Interviewer: How should a binder cover a surface where greasy leucine, methionine and phenylalanine side chains lie close to lysines and an arginine? That is the problem at this site on the polyhydroxyalkanoic acid system protein from Hyphomicrobiales.

The target is: MAETVKVDIPHKLTREAARQRINEGFDRIRSEATGGMLKFEDQWSGDHLDFRAGMLGQRIVGRLDILDDHVHVELDLPGFLASLANKVTGKIRSEGTLLLDSKKA

The starting design, an 83-residue helical minibinder, is: HSMKEIRRMMKRIDKVFESIGGDPNISAKELRKFIKDVKKFVKVLEEAIEIMGEKDRKIAKKWKGQYSLAVFVLKDILEDLEN

This is the structural model for those sequences.
């Protein structure tokens, strides 16, 4: 059974600054996809990002919305990864908090 | 490796996978070992795919995709624990 992870990450940035930081955070994944077996695709629509990462026909689908005071992230885990939902939630929260830290301008 | 042996290896890996998901205090060392074990299994699948019949090869390729993506996710989690 697939499972959707939902995480809210507070921020004190402007939406534009948060968008830039999030986009920069995905640059590493885009670079790895270019050089490896990981297939990564993403598309912005305003302050909404749709993304997907996959290997050999298996994939993780996600989306996020940038709001004034937080970013809402949803990630659909395929059933074989559902047991990792709590660990993935923790990773997203930790990475997102670091990425959106206003003191790292 | 035969399909029977591969399925046995999968059951062992899947049990550890569920245990990791349920363990809020898993160590980086434990996770590194598990990632190494899953990577070995992916290599077993890669080698088996080369000599399998068409029916079994299709199944094994699906498994390879699943466990390869699992390695990617586990490495991402490991990075978080080590930082």

Designer: Covering hydrocarbon is generally favorable, while polar groups need partners to replace the water they lose. All structures and binding effects here are computed predictions, not measurements. Each variant is compared with the parent, the best design so far.

Interviewer: Does the F72N+E79K variant enhance binding?

Designer: No, it greatly reduces predicted binding. On the parent's third helix, F72 rests against target L38 and M55, and E79 forms salt bridges with target R28 and K91. The variant cannot be placed reliably. Lost hydrophobic contact and charge repulsion are both plausible causes, but neither edit is isolated.

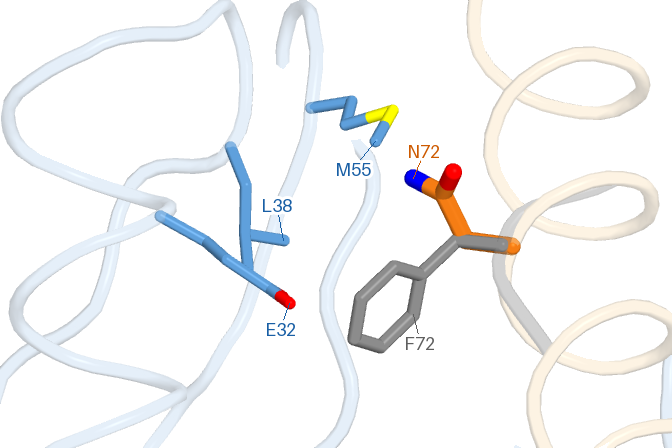
F72N laid onto the parent's pose near target E32, L38 and M55, with the old side chain gray, the new one orange and target residues blue. In every panel, a dashed line is a polar contact in that particular model; some don't hold up in repeat predictions, and the text doesn't count them.

Interviewer: Briefly: F72L and binding?

Designer: It impairs predicted binding. Leucine still reaches target L38 and M55, but may fill the space less well than the ring. Binder E79 also loses its salt bridge to target R28, and binder D80 comes near the like-charged target E95.

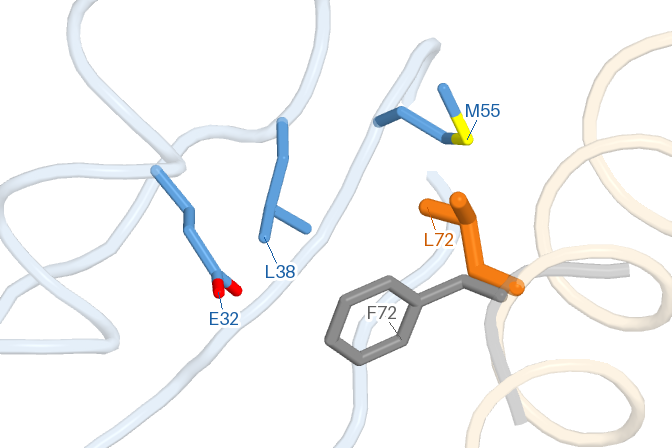
F72L beside target E32, L38 and M55.

Interviewer: Can you tell me whether G65T damages the interface?

Designer: Yes, binding is predicted to suffer. This third-helix glycine only grazes target M55, L56 and Q58. Threonine makes fuller contact with M55 and Q58, but binder K64 loses touch with target L56. Despite contacts gained elsewhere, the added bulk may disturb a close fit.

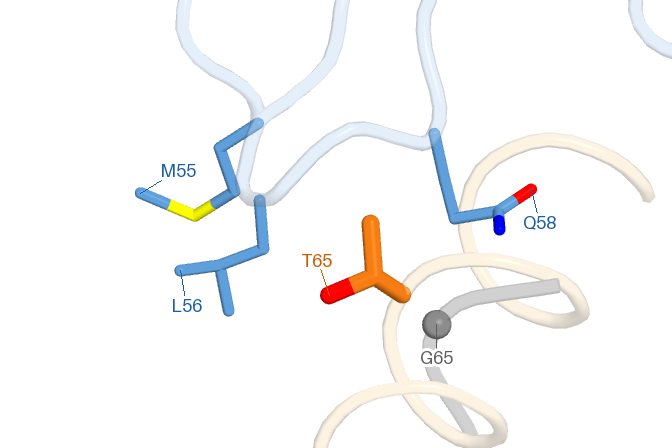
G65T beside target M55, L56 and Q58.

Interviewer: True or false: relative to the parent, G65W would favor binding.

Designer: False; it is expected to disfavor binding strongly. No dependable bound arrangement emerges. Glycine probably lets the helix lie close to the target around M55 and Q58, leaving no room for tryptophan.

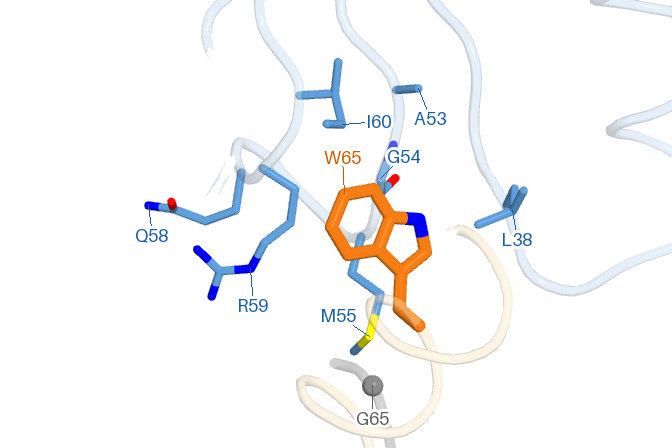
G65W among target residues including M55, Q58 and I60.

Interviewer: Is binding preserved, improved or reduced following D80H?

Designer: Preserved, in the prediction, so the parent stays. D80, late in the third helix, touches target K91 and hydrogen-bonds to target S94. Histidine instead lies against target G90 and K91, while binder D76 loses a hydrogen bond and E79 a salt bridge to that lysine. These polar links appear to allow some rearrangement.

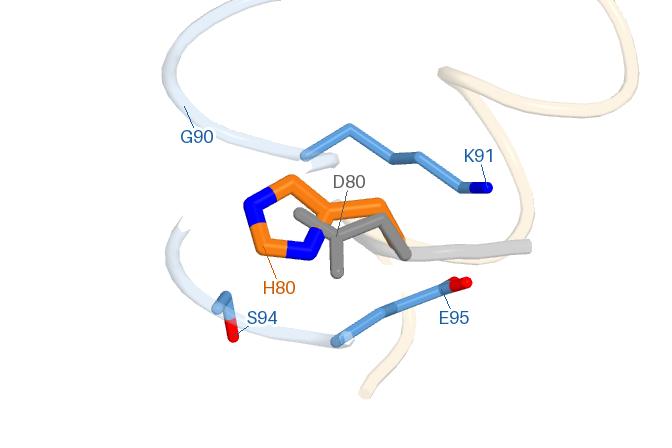
D80H beside target G90, K91, S94 and E95.

Interviewer: Is V73I deleterious to binding?

Designer: Yes, it is modelled as deleterious. V73, on the third helix, sits just at the reach of target I60, L81, L84 and V88. An extra methyl group might crowd that hydrophobic patch, but the variant's placement is too uncertain to tell.

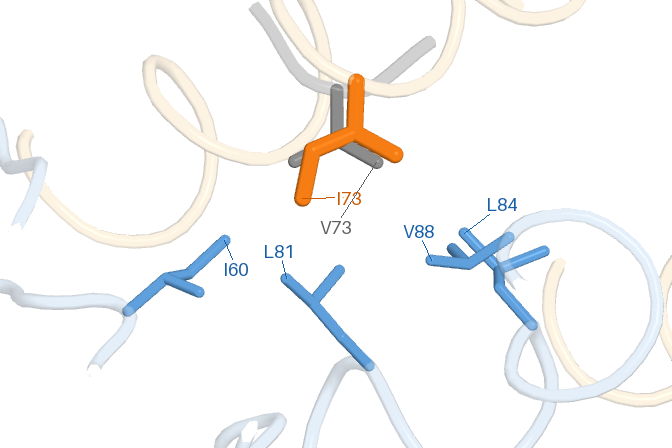
V73I facing target I60, L81, L84 and V88.

Interviewer: Does F17Y enhance binding?

Designer: No, predicted binding is essentially unaltered. F17, on the first helix, leans on target L84. Tyrosine keeps that contact, reaches target F80 and L81, and hydrogen-bonds to the F80 backbone. Binder D80 loses its bond to target S94, which may offset the gains.

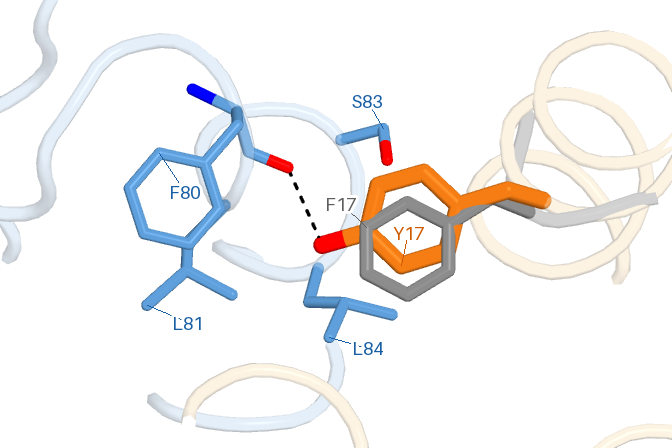
F17Y beside target F80, L81, S83 and L84.

Interviewer: Briefly: L69I and binding?

Designer: It severely impairs computed binding. From the third helix, L69 nestles among target Q58, R59, I60, F80 and L81. The variant has no trustworthy placement. Isoleucine is the same size but branches nearer the backbone, so shape probably matters here.

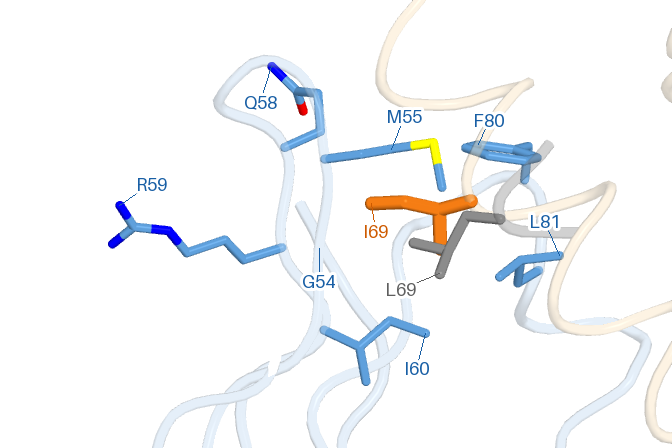
L69I among target residues including Q58, I60, F80 and L81.

Interviewer: Would you be able to tell me whether D76S damages the interface?

Designer: No, it is predicted to benefit binding, and this variant becomes the parent. Serine keeps the backbone hydrogen bond from this third-helix position to target K91, but gives up aspartate's packing and salt bridge there. Binder E79 also loses its bridge to target R28. These losses don't explain the gain; perhaps a neutral side chain is cheaper to remove from water.

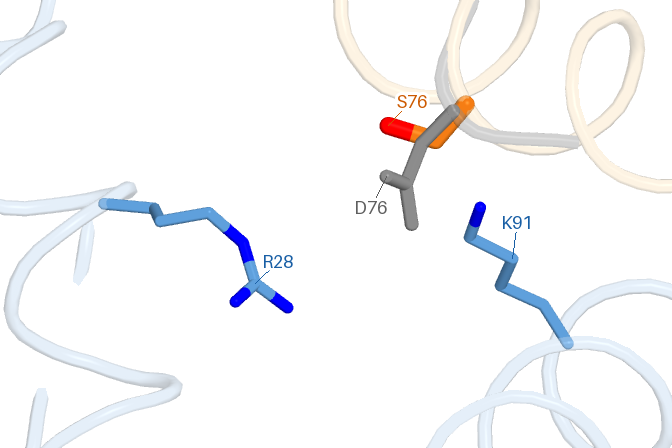
D76S near target R28 and K91.

Interviewer: True or false: K64I would favor binding.

Designer: True, as modelled, and the edit is carried forward. Both side chains reach from the third helix to L56 in a target loop, but isoleucine offers hydrocarbon without a charge, which plausibly suits leucine better. Elsewhere, binder F17 trades a backbone hydrogen bond with target S83 for contact with target L81, and binder L69 gains contact with target F80.

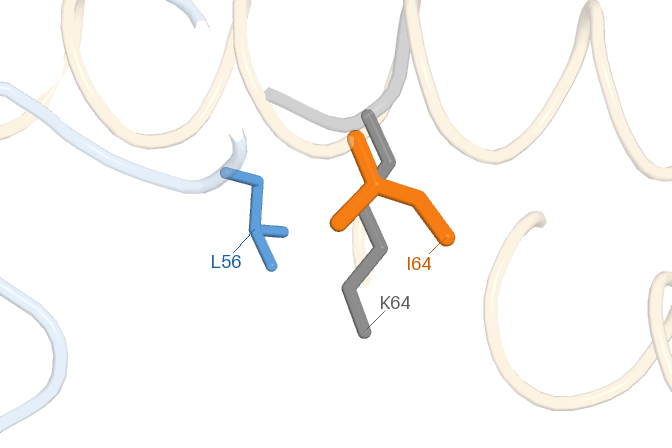
K64I beside target L56.

Interviewer: Following F17Q, is binding preserved, improved or reduced?

Designer: Improved, by prediction, so Q17 joins the parent. Phenylalanine touches target L81 and L84. Glutamine retains the L84 contact and hydrogen-bonds to both target S83 and the target's F80 backbone. Since tyrosine also bonds to that backbone without a net gain, the S83 bond or the slimmer side chain may be what counts, though the parents differ.

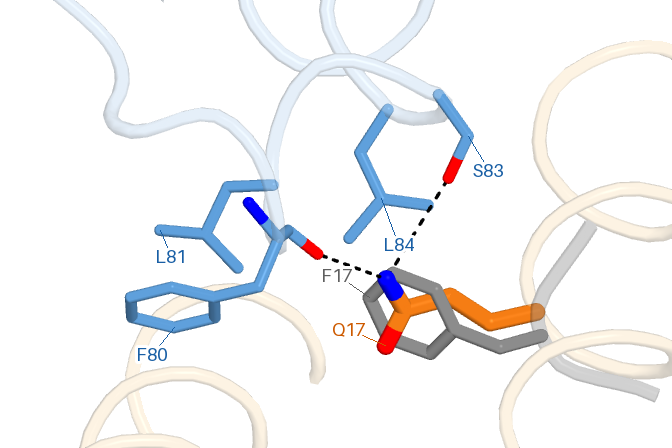
F17Q beside target F80, L81, S83 and L84.

Interviewer: Is H1M deleterious?

Designer: No, it is predicted to be neutral, and H1 stays. Neither side chain at the binder's N-terminus makes lasting contact with the target.

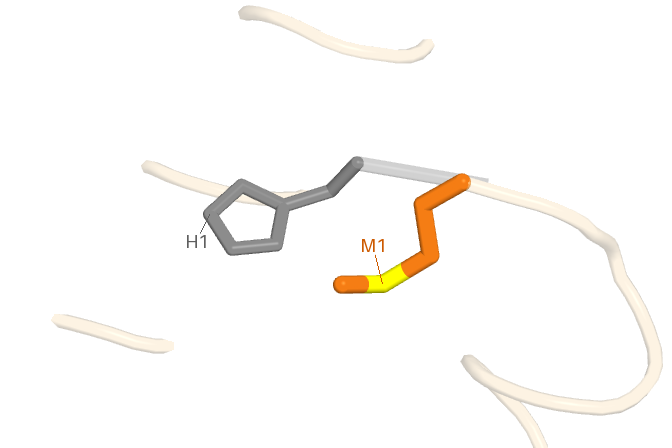
H1M, with no target residue close enough to draw.

Interviewer: Does L74Y enhance binding?

Designer: No, computed binding is about the same, so L74 remains. Either residue at this third-helix position meets target L84, and the ring finds no additional partner. Binder G21 loses a backbone hydrogen bond to target K87.

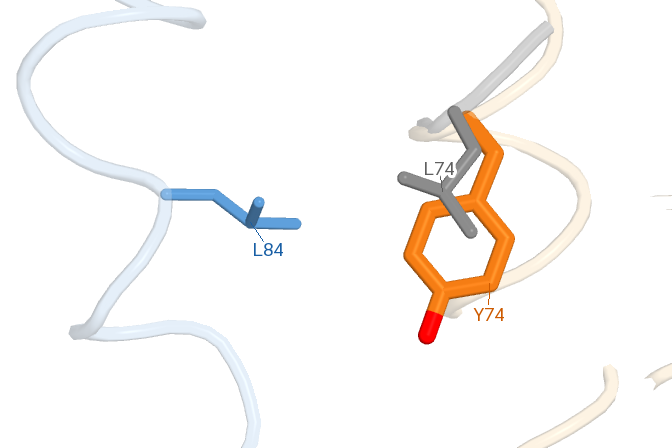
L74Y beside target L84.

Interviewer: In brief: S76N and binding?

Designer: No appreciable effect is predicted, and serine stays. Asparagine keeps the backbone hydrogen bond to target K91. That fits the idea that a small, uncharged polar residue is enough here.

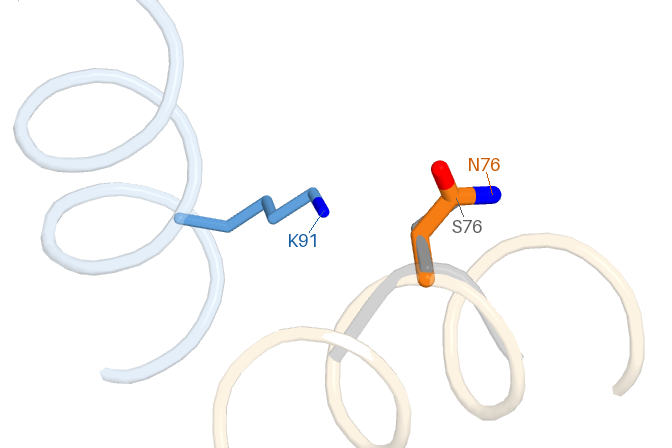
S76N beside target K91.

Interviewer: Can you say whether I26L+I64L damages the interface?

Designer: No, binding is expected to benefit, and both edits are carried forward. In a binder loop, I26 only brushes target K87, whereas L26 settles against it, perhaps along the lysine's hydrocarbon stem. Binder L64 keeps the contact with target L56, while binder I20 loses its backbone hydrogen bond to K87. Neither edit appears alone, so the credit belongs to the pair.

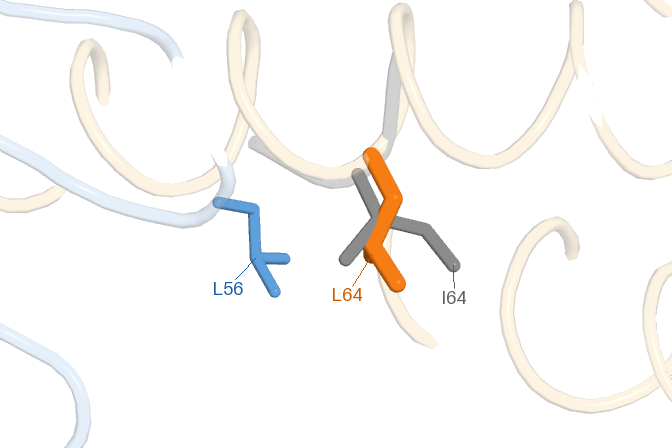
I64L beside target L56.

Interviewer: True or false: K62R+G65L would favor binding.

Designer: False; predicted binding falls sharply. On the third helix, R62 presses against target Q58, which lysine hardly reaches, and L65 contacts target G54, M55, Q58, R59 and I60. But the binder shifts: its G21 and L26 lose target K87, and its L64 moves from target L56 to M55. The other edits at position 65 suggest that bulk there is responsible, although K62R may contribute.

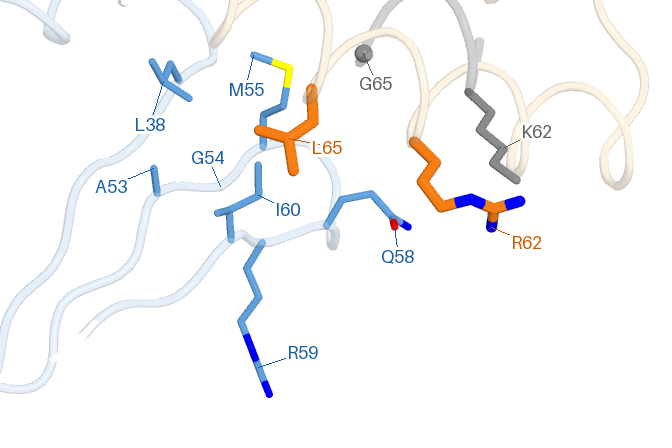
K62R+G65L near target residues including G54, M55, Q58 and I60.

Interviewer: Which design comes out best overall?

Designer: The one carrying F17Q+I26L+K64L+D76S. It is predicted to bind far better than the start, with a confidently modelled interface.

Its sequence is: HSMKEIRRMMKRIDKVQESIGGDPNLSAKELRKFIKDVKKFVKVLEEAIEIMGEKDRKIAKKWLGQYSLAVFVLKSILEDLEN

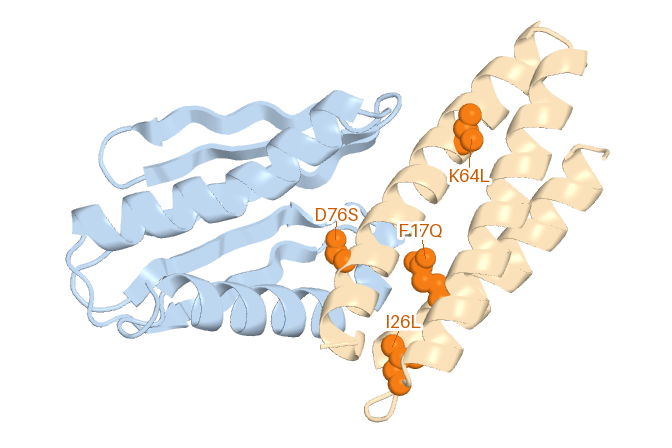
The final complex, with the target pale blue, the binder pale orange and side chains that differ from the start as orange spheres.

Interviewer: So what does this target want from a binder?

Designer: The predictions favor a closely fitted hydrophobic face on the binder's third helix. That means leucine at 69 against target I60, F80 and L81, phenylalanine at 72 against target L38 and M55, and leucine or isoleucine at 64 beside target L56. Glycine at 65 and valine at 73 fare better than the larger replacements tried.

Around that face, they favor glutamine at binder position 17 for target S83 and the F80 backbone, and serine or asparagine at 76 beside target K91. Binder L26, supported only together with L64, covers target K87, while binder E79 pairs with target R28 and K91. Binder positions 1, 74 and 80 tolerate the edits tried. The predictions argue against added bulk at 65, isoleucine at 69 or 73, and giving up the ring at 72.